# Designing a minibinder for a DUF1330 domain-containing protein

The target was a DUF1330 domain-containing protein from Roseobacteraceae.

Target sequence: MSVYVIACLTPDPEQMDAYQTYMATALPLLEKVGGKLSQHFPVGDVVVGEKPTEAIMVVEYPDIAAVHALFDSDEYQQLIPVRDRAFSTYSVSIVS

Starting binder sequence: SSAEVSKRLGKTMYRLQSRGSAEVVLLSGKLYGAVMKGDVEKAKKLAEKIKEEIAGDPELLKILNELAKVIAEFWRENDEKYEEFKKFVEKFVQ

The predicted pose of the binder on its target:
Amino acid sequence: MSVYVIACLTPDPEQMDAYQTYMATALPLLEKVGGKLSQHFPVGDVVVGEKPTEAIMVVEYPDIAAVHALFDSDEYQQLIPVRDRAFSTYSVSIVS
Amino acid sequence: SSAEVSKRLGKTMYRLQSRGSAEVVLLSGKLYGAVMKGDVEKAKKLAEKIKEEIAGDPELLKILNELAKVIAEFWRENDEKYEEFKKFVEKFVQ
């Protein structure tokens, strides 16, 4: 049974080189563990409350083990400094 | 300058990604990787795939055409890559 993960991200518009490096590196790593980027939602106008993030991405993984295989990997861990520069906010949660 | 072109490349690509579908985001990440590796043939193929993906969206097509021009400029100091990709862009943006 597939597992869905939500990434909530706010890219820093002054750090687009880091953003592009992160995306170019992380998306292939995600695919390597069987992940599939299924949805991308730019967050539009706020209806109630505060804007939670600038974009939401939904990724489908074959199981929870694949999620941890990505995020615990040495290759992903080496990206964390780039990620921290690319995004002012960044979170990933399992939602299924 | 080279730093300015690199900034324009990242920002222009983000304008495409931020408004694009998940497939556009995925293909754009691959395109950025190909550009950074200097892989002109892969960059051409990925640009065409993105164009097919956004073929109903004239605003995204305009951004993609701008992006293609910025990629050529990014390779300006490599005569072979610049000339090859510039010729591609001349046909691509029509």

Every complex described here was modelled, so the binding outcomes are predictions and not measurements.

## Helix 1, helix 2 and the loop between them

The first variant combined S21I and K30R, and predicted affinity stayed about level with the starting design. Binder position 21, in the loop, only grazed target His40 as either serine or isoleucine. On helix 2, arginine preserved the positive charge of binder Lys30 and its salt bridge to target Glu31, although binder Leu26 lost contact with that glutamate. Neither edit was kept.

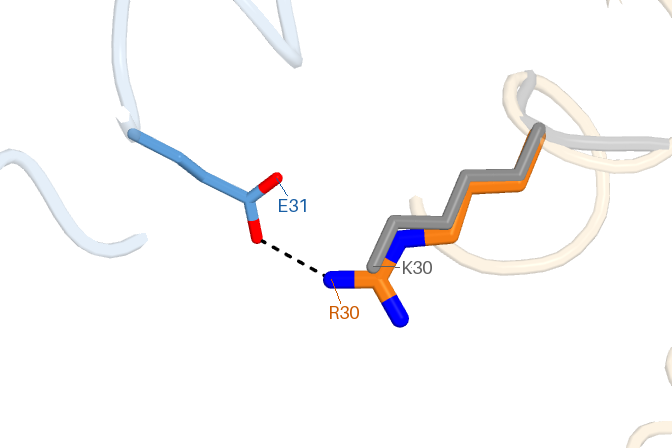
K30R beside target Glu31, with the old side chain in gray, the new one in orange and the target residue in blue. The close-ups each come from a single predicted structure, whose polar contacts are dashed; only those that persist from model to model count as bonds in the text.

With M13A and S18K, both on helix 1, predicted affinity rose, and this variant became the running best. Binder Met13 had rested against target Gln20, which the shorter alanine hardly reached. Binder Lys18, like the serine before it, only skimmed target His40 and Pro42. These contacts did not explain the gain.

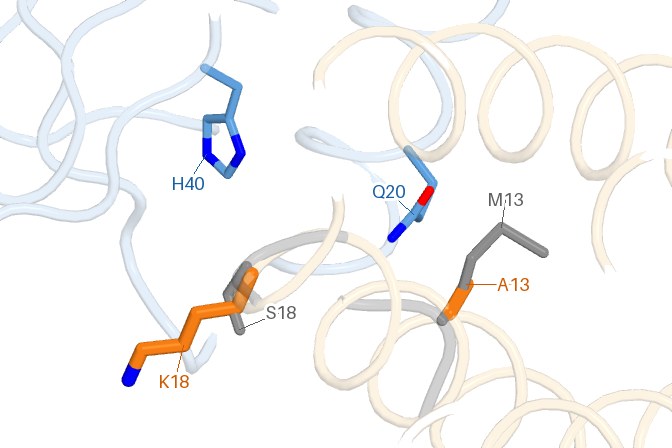
S18K and M13A, shown with target Gln20 and His40.

A22N and Y32T made the modelled interaction weaker. Binder Ala22 had nestled against the target strand at Leu37, Ser38 and Gln39. Asparagine formed hydrogen bonds to the backbone of the first two and to target His40, while binder Thr32 still met target Gln20. Elsewhere, binder Gln17 switched its hydrogen bond from target Gln20 to Tyr19. Polar groups must shed water to pair at an interface, and the new bonds may not have repaid that cost.

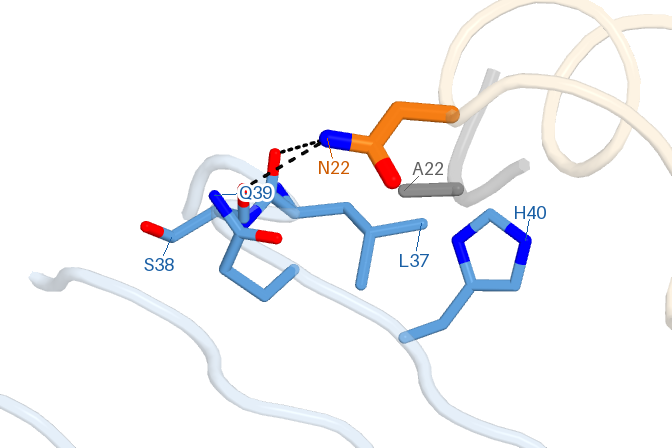
A22N alongside target Leu37, Ser38, Gln39 and His40.

A variant carrying K18S and K81E was predicted to bind worse than the running best. Binder position 18 remained at the fringe of target His40 and Pro42, and position 81, on helix 5, had no lasting contact before or after. The result hinted that binder Lys18 was useful, perhaps through its charge, but the accompanying charge reversal prevented a clean test.

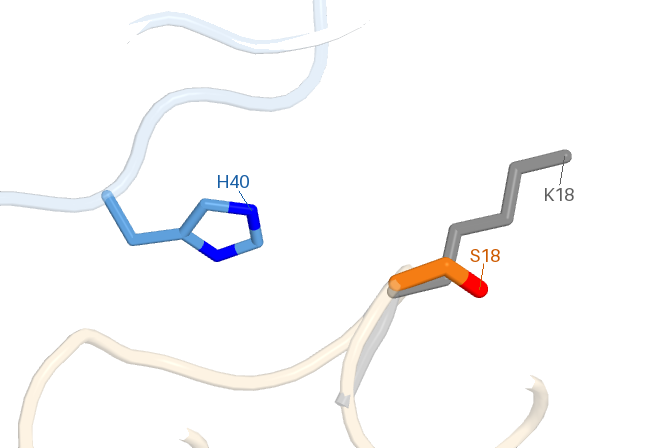
K18S near target His40.

## The target's helix face and strand

Predicted affinity fell sharply with Y14F and A22F. Binder Phe14 retained the tyrosine's contacts with target Pro11, Met16 and Tyr19, whereas binder Phe22 reached only Leu37 on the target strand. The backbone hydrogen bond from binder Gly20 to target His40 disappeared, as did the contacts of binder Val25 with target Leu37 and His40. A ring at position 22 plausibly held the binder off the strand, though losing the tyrosine hydroxyl could also have mattered.

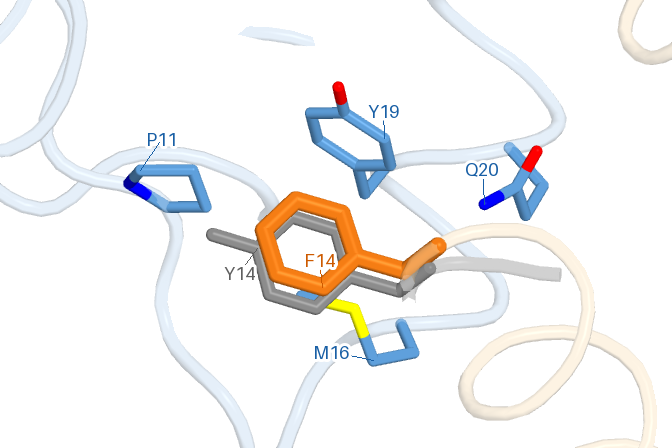
Y14F among target Pro11, Met16, Tyr19 and Gln20.

Pairing A22S with K30R produced a large decrease in predicted affinity. Binder Ser22 gained a hydrogen bond to the backbone of target Ser38, and Arg30 maintained the salt bridge to target Glu31. However, binder Gly20 lost its bond to target His40, and binder Leu26 parted from target Glu31. Since K30R had been tolerated in another pairing, suspicion fell on the serine, whose hydroxyl may have suited this site less than a plain methyl group.

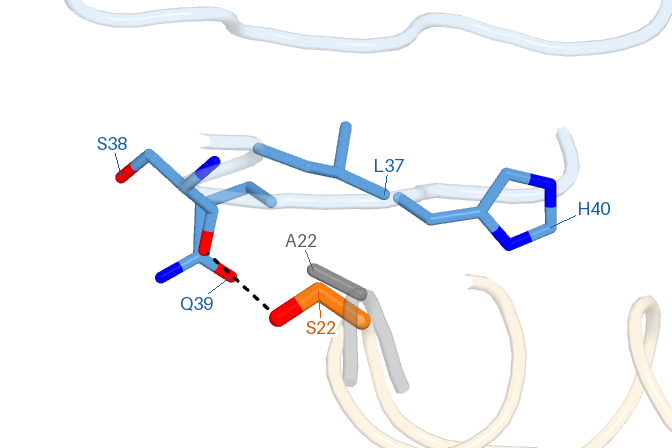
A22S next to target Leu37, Ser38, Gln39 and His40.

Y14M together with Q17H was predicted to be severely damaging. Binder Met14 touched the same target residues as the tyrosine, but offered a flexible chain in place of a flat ring. At binder position 17, histidine traded the hydrogen bond to target Gln20 for one to Tyr19 and leaned on target Met23. Target His40 now bonded to the binder backbone at position 17 instead of Gly20, suggesting a less favorable seating of the loop.

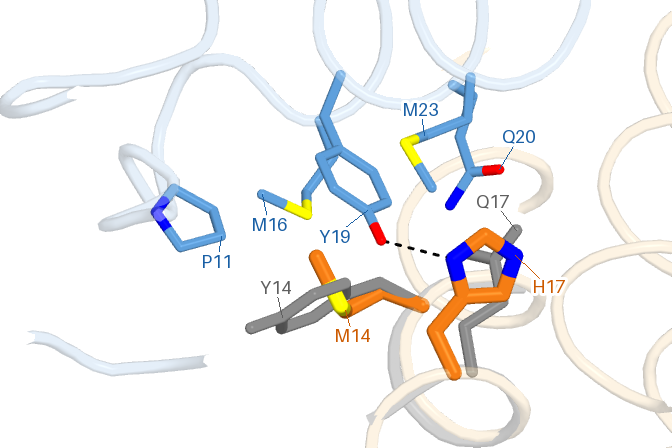
Y14M and Q17H with target Pro11, Met16, Tyr19, Gln20 and Met23.

The modelled interaction with G10V and V25A was much weaker. Binder Val10 kept the glycine's backbone hydrogen bond to target Gln20 and added contacts with target Met16, Asp17 and Gln20, while binder Lys11 lost its hold on that methionine. Trimming binder Val25 removed its close fit against target Leu37 and His40, and the loop's bond to that histidine also went. The added surface on helix 1 apparently could not offset these losses.

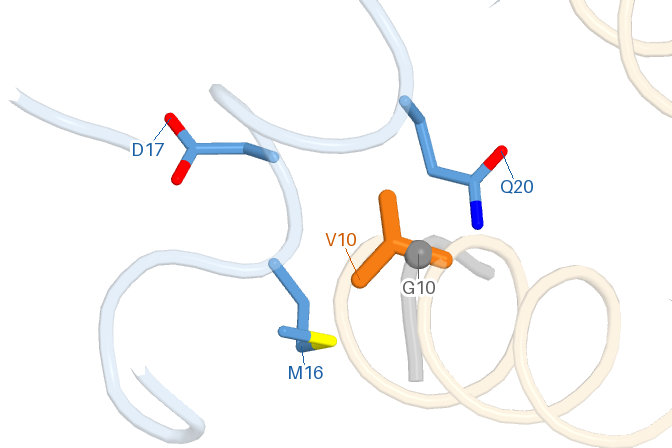
G10V beside target Met16, Asp17 and Gln20.

Predicted affinity increased with G10S and G29S, which joined M13A and S18K in the running best. Binder Ser10 preserved the backbone bond to target Gln20 and gained a contact with target Met16. Binder Gly29 had scarcely reached target Ala24, whereas serine settled against target Met23. Small side chains seemed to fill spare room along the target helix without displacing other contacts, although the share of each edit was unknown.

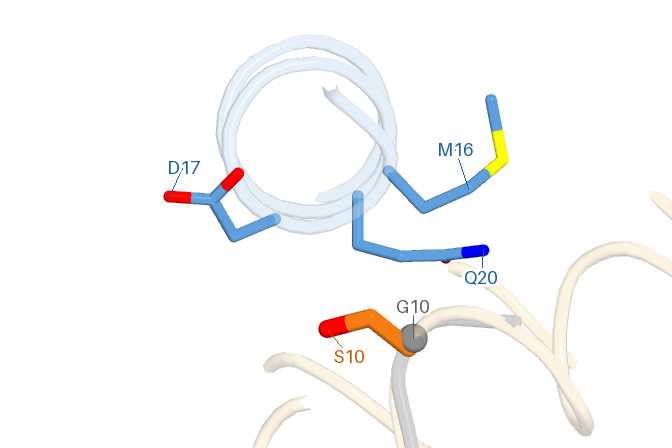
G10S beside target Met16, Asp17 and Gln20.

## The surface around target Leu27, Leu37 and His40

A13N and L26V were predicted to be tolerated, with no clear gain over the running best, and were not carried forward. Binder Asn13 formed a hydrogen bond to target Gln20, which alanine had hardly touched. At binder position 26, valine exchanged the leucine's contacts with target Leu27 and Glu31 for one with target Leu37. Both edits may have been neutral, or their effects may have cancelled.

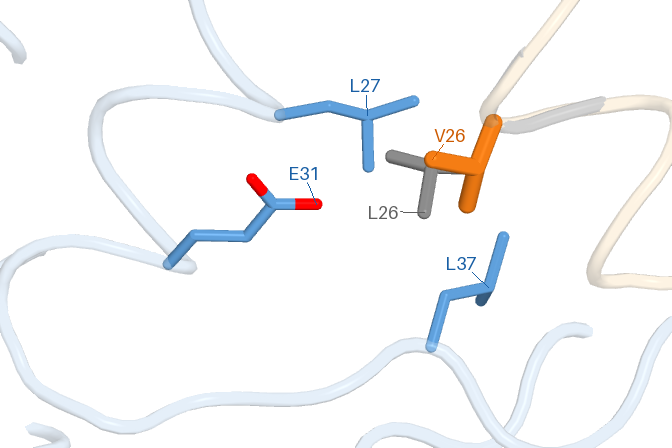
L26V with target Leu27, Glu31 and Leu37.

When Y14M was combined with V25A, predicted affinity fell. Binder Met14 still lay against target Met16 and Tyr19 but missed Pro11, and binder Ala25 lost target Leu37 and only brushed His40. That histidine again moved its hydrogen bond from the backbone of binder Gly20 to that of Gln17. Both edits reduced nonpolar contact, a likely reason for the decline.

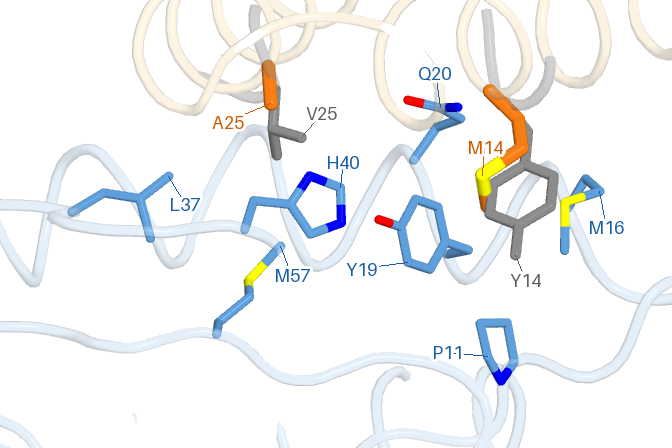
Y14M and V25A with target residues including Pro11, Met16, Tyr19, Leu37 and His40.

The variant with A22L and L26M was predicted to bind worse. Both new side chains reached further, binder Leu22 adding target His40 and binder Met26 adding target Leu37. Meanwhile, binder Val25 lost target Leu37, and binder Gly20 lost its bond to target His40. The new contacts appeared to come at the expense of neighbors that had already engaged the same target residues.

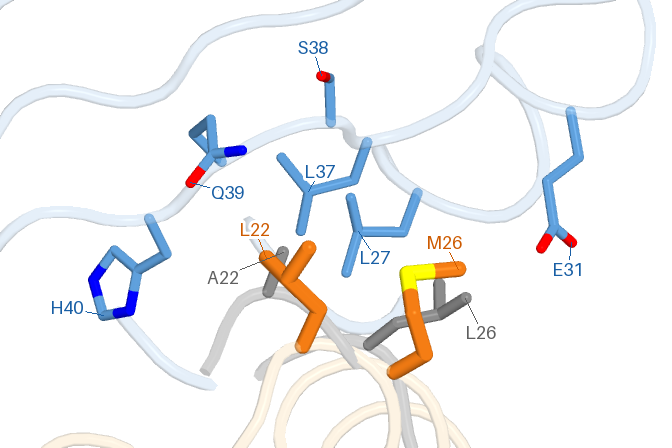
A22L and L26M facing target Leu27, Glu31 and the stretch from Leu37 to His40.

V25E and Y32F decreased predicted affinity. Binder Glu25 made a hydrogen bond to target Tyr19 and lay against target Leu37 and Met57, giving up the valine's contact with His40. Binder Phe32 stayed on target Gln20, while binder Ala22 slipped from target Ser38. Placing a carboxylate among largely nonpolar residues probably carried a penalty, though the loss of the hydroxyl at position 32 was not tested separately.

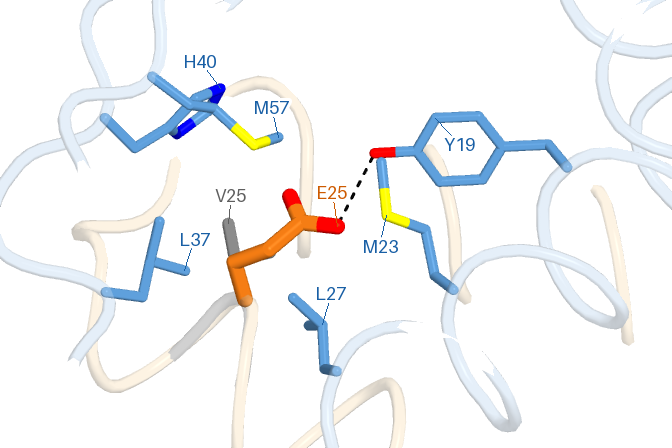
V25E amid target Tyr19, Met23, Leu27, Leu37, His40 and Met57.

With S10Y and A22V, the modelled interaction got weaker. Binder Tyr10 kept the serine's contacts and added target Asp17, while binder Val22 gained target His40 but left Ser38. Further along helix 2, binder Leu26 shifted from target Glu31 to Leu37, and the salt bridge from binder Lys30 broke. The branched valine may have nudged that helix, although the bulky tyrosine could also have altered the fit.

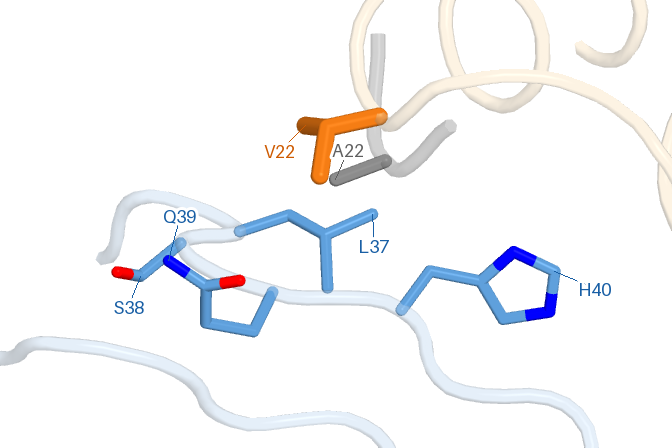
A22V next to target Leu37, Ser38, Gln39 and His40.

V25Y plus L26K was predicted to be damaging. Binder Tyr25 formed a hydrogen bond to target Tyr19 and spread across target Met23, Leu27, Leu37, His40 and Met57, well beyond the valine's reach. Binder Lys26, however, made only glancing contact with the leucine's former partners, target Leu27 and Glu31. Binder Gly20 and Ala22 also lost their links to target His40 and Ser38, respectively, so the ring may have won its contacts by unsettling the fit along the strand.

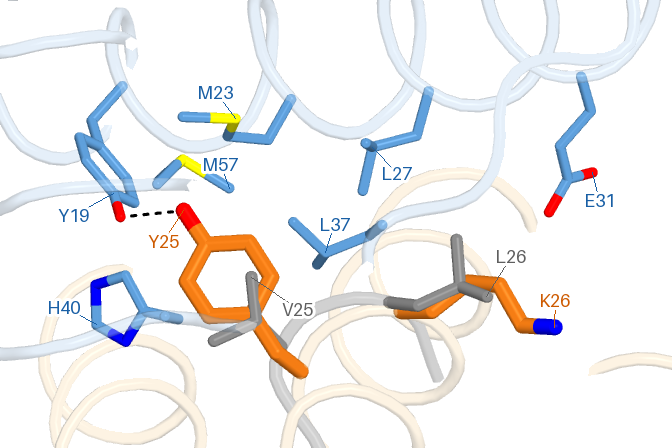
V25Y and L26K with target Tyr19, Met23, Leu27, Glu31, Leu37, His40 and Met57.

## The binder loop and its flanking residues

Predicted affinity dropped steeply with Q17Y and G20Q. Binder Tyr17 rested on target Tyr19 and Met23 but lacked the glutamine's hydrogen bond to target Gln20. In the binder loop, replacing Gly20 with glutamine left only a faint contact with target His40 where the backbone bond had been. The loss of polar anchors to both the target helix and the strand may explain the size of the fall.

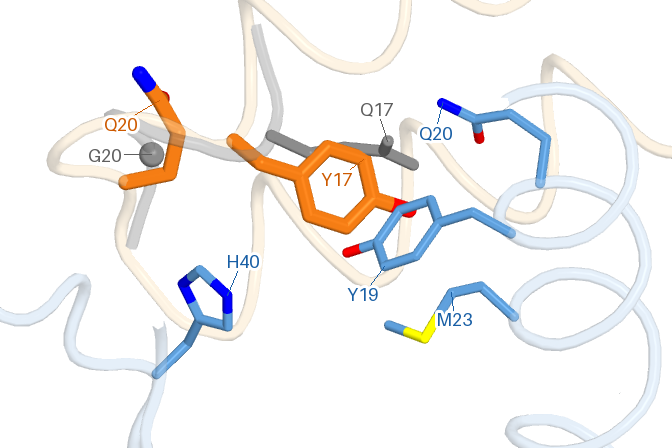
Q17Y and G20Q near target Tyr19, Gln20, Met23 and His40.

A22N, this time with L26A, was predicted to bind worse than the running best. Binder Asn22 kept the alanine's strand contacts and again bonded to the backbone of target Leu37 and Ser38. Binder Ala26 was too short to cover target Leu27 and Glu31 as leucine had. Extra hydrogen bonds apparently did not compensate for a buried polar group, the missing leucine, or both.

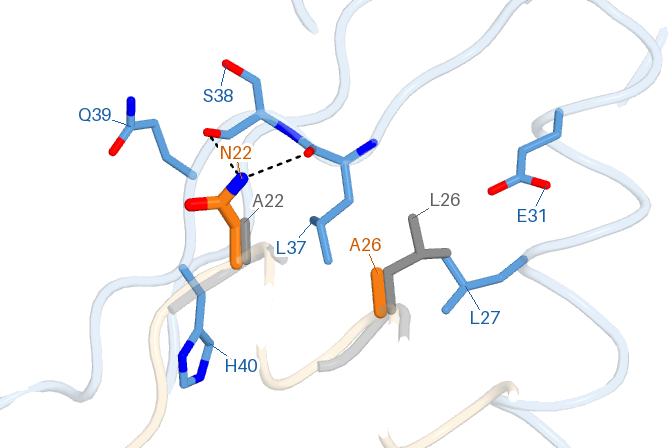
A22N and L26A with target Leu27, Glu31 and the stretch from Leu37 to His40.

G20A and K42A left predicted affinity essentially unchanged, so the running best stood. Binder Ala20 retained the backbone hydrogen bond to target His40, and position 42, on helix 3, had no persistent target contact with either side chain. Glycine therefore seemed dispensable in the loop, at least when its replacement was small and the bond survived.

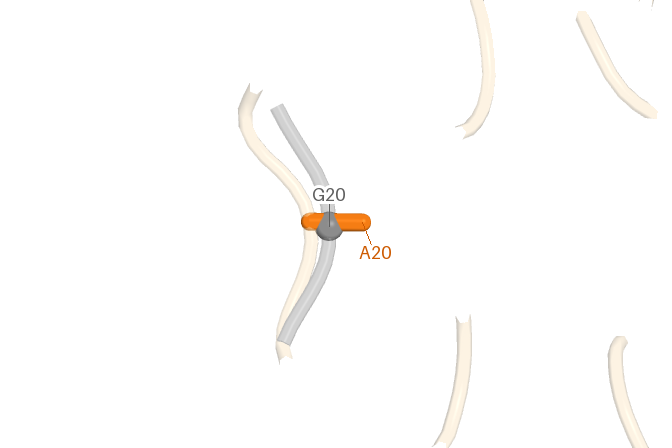
G20A in the binder, with no target residue near enough to be drawn.

## The whole interface

The best design overall carried G10S, M13A, S18K and G29S. It was predicted to bind far better than the starting design, and its interface was modelled with confidence.

Final binder sequence: SSAEVSKRLSKTAYRLQKRGSAEVVLLSSKLYGAVMKGDVEKAKKLAEKIKEEIAGDPELLKILNELAKVIAEFWRENDEKYEEFKKFVEKFVQ

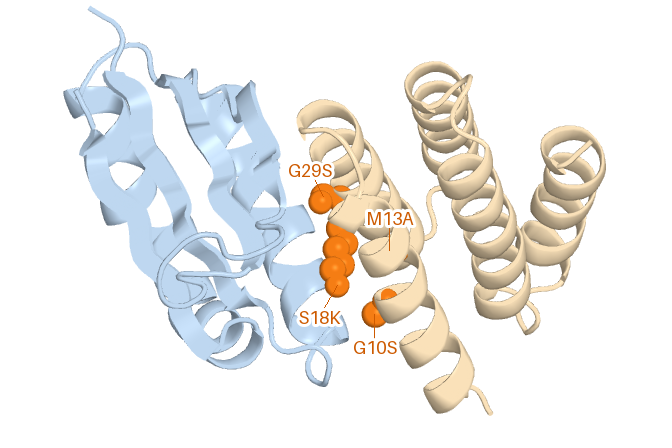
The final complex, with the target in pale blue, the binder in pale orange and the side chains that differ from the start as orange spheres.

Because edits came in pairs, the preferences of single positions remained inferences. Along the target helix, the predictions favored small serines at binder positions 10 and 29, against target Met16 and Met23. They also favored keeping binder Tyr14 over target Pro11, Met16 and Tyr19, and binder Gln17 as a hydrogen-bond partner for target Gln20. Binder Lys11 and Tyr32 completed this face. The pair of Ala13 and Lys18 in the binder was predicted to be advantageous despite little direct contact.

Toward the target strand, the predictions favored glycine or alanine at binder position 20, alanine at 22 and a medium-sized nonpolar residue, valine, at 25. Leucine or valine suited binder position 26, and lysine or arginine at 30 supplied the salt bridge to target Glu31. The predictions weighed against larger or more polar residues at binder position 22, and against shrinking, charging or greatly enlarging position 25. Above all, they favored preserving the backbone hydrogen bond from binder position 20 to target His40: every variant that lost it was predicted to bind worse, whatever contacts it gained.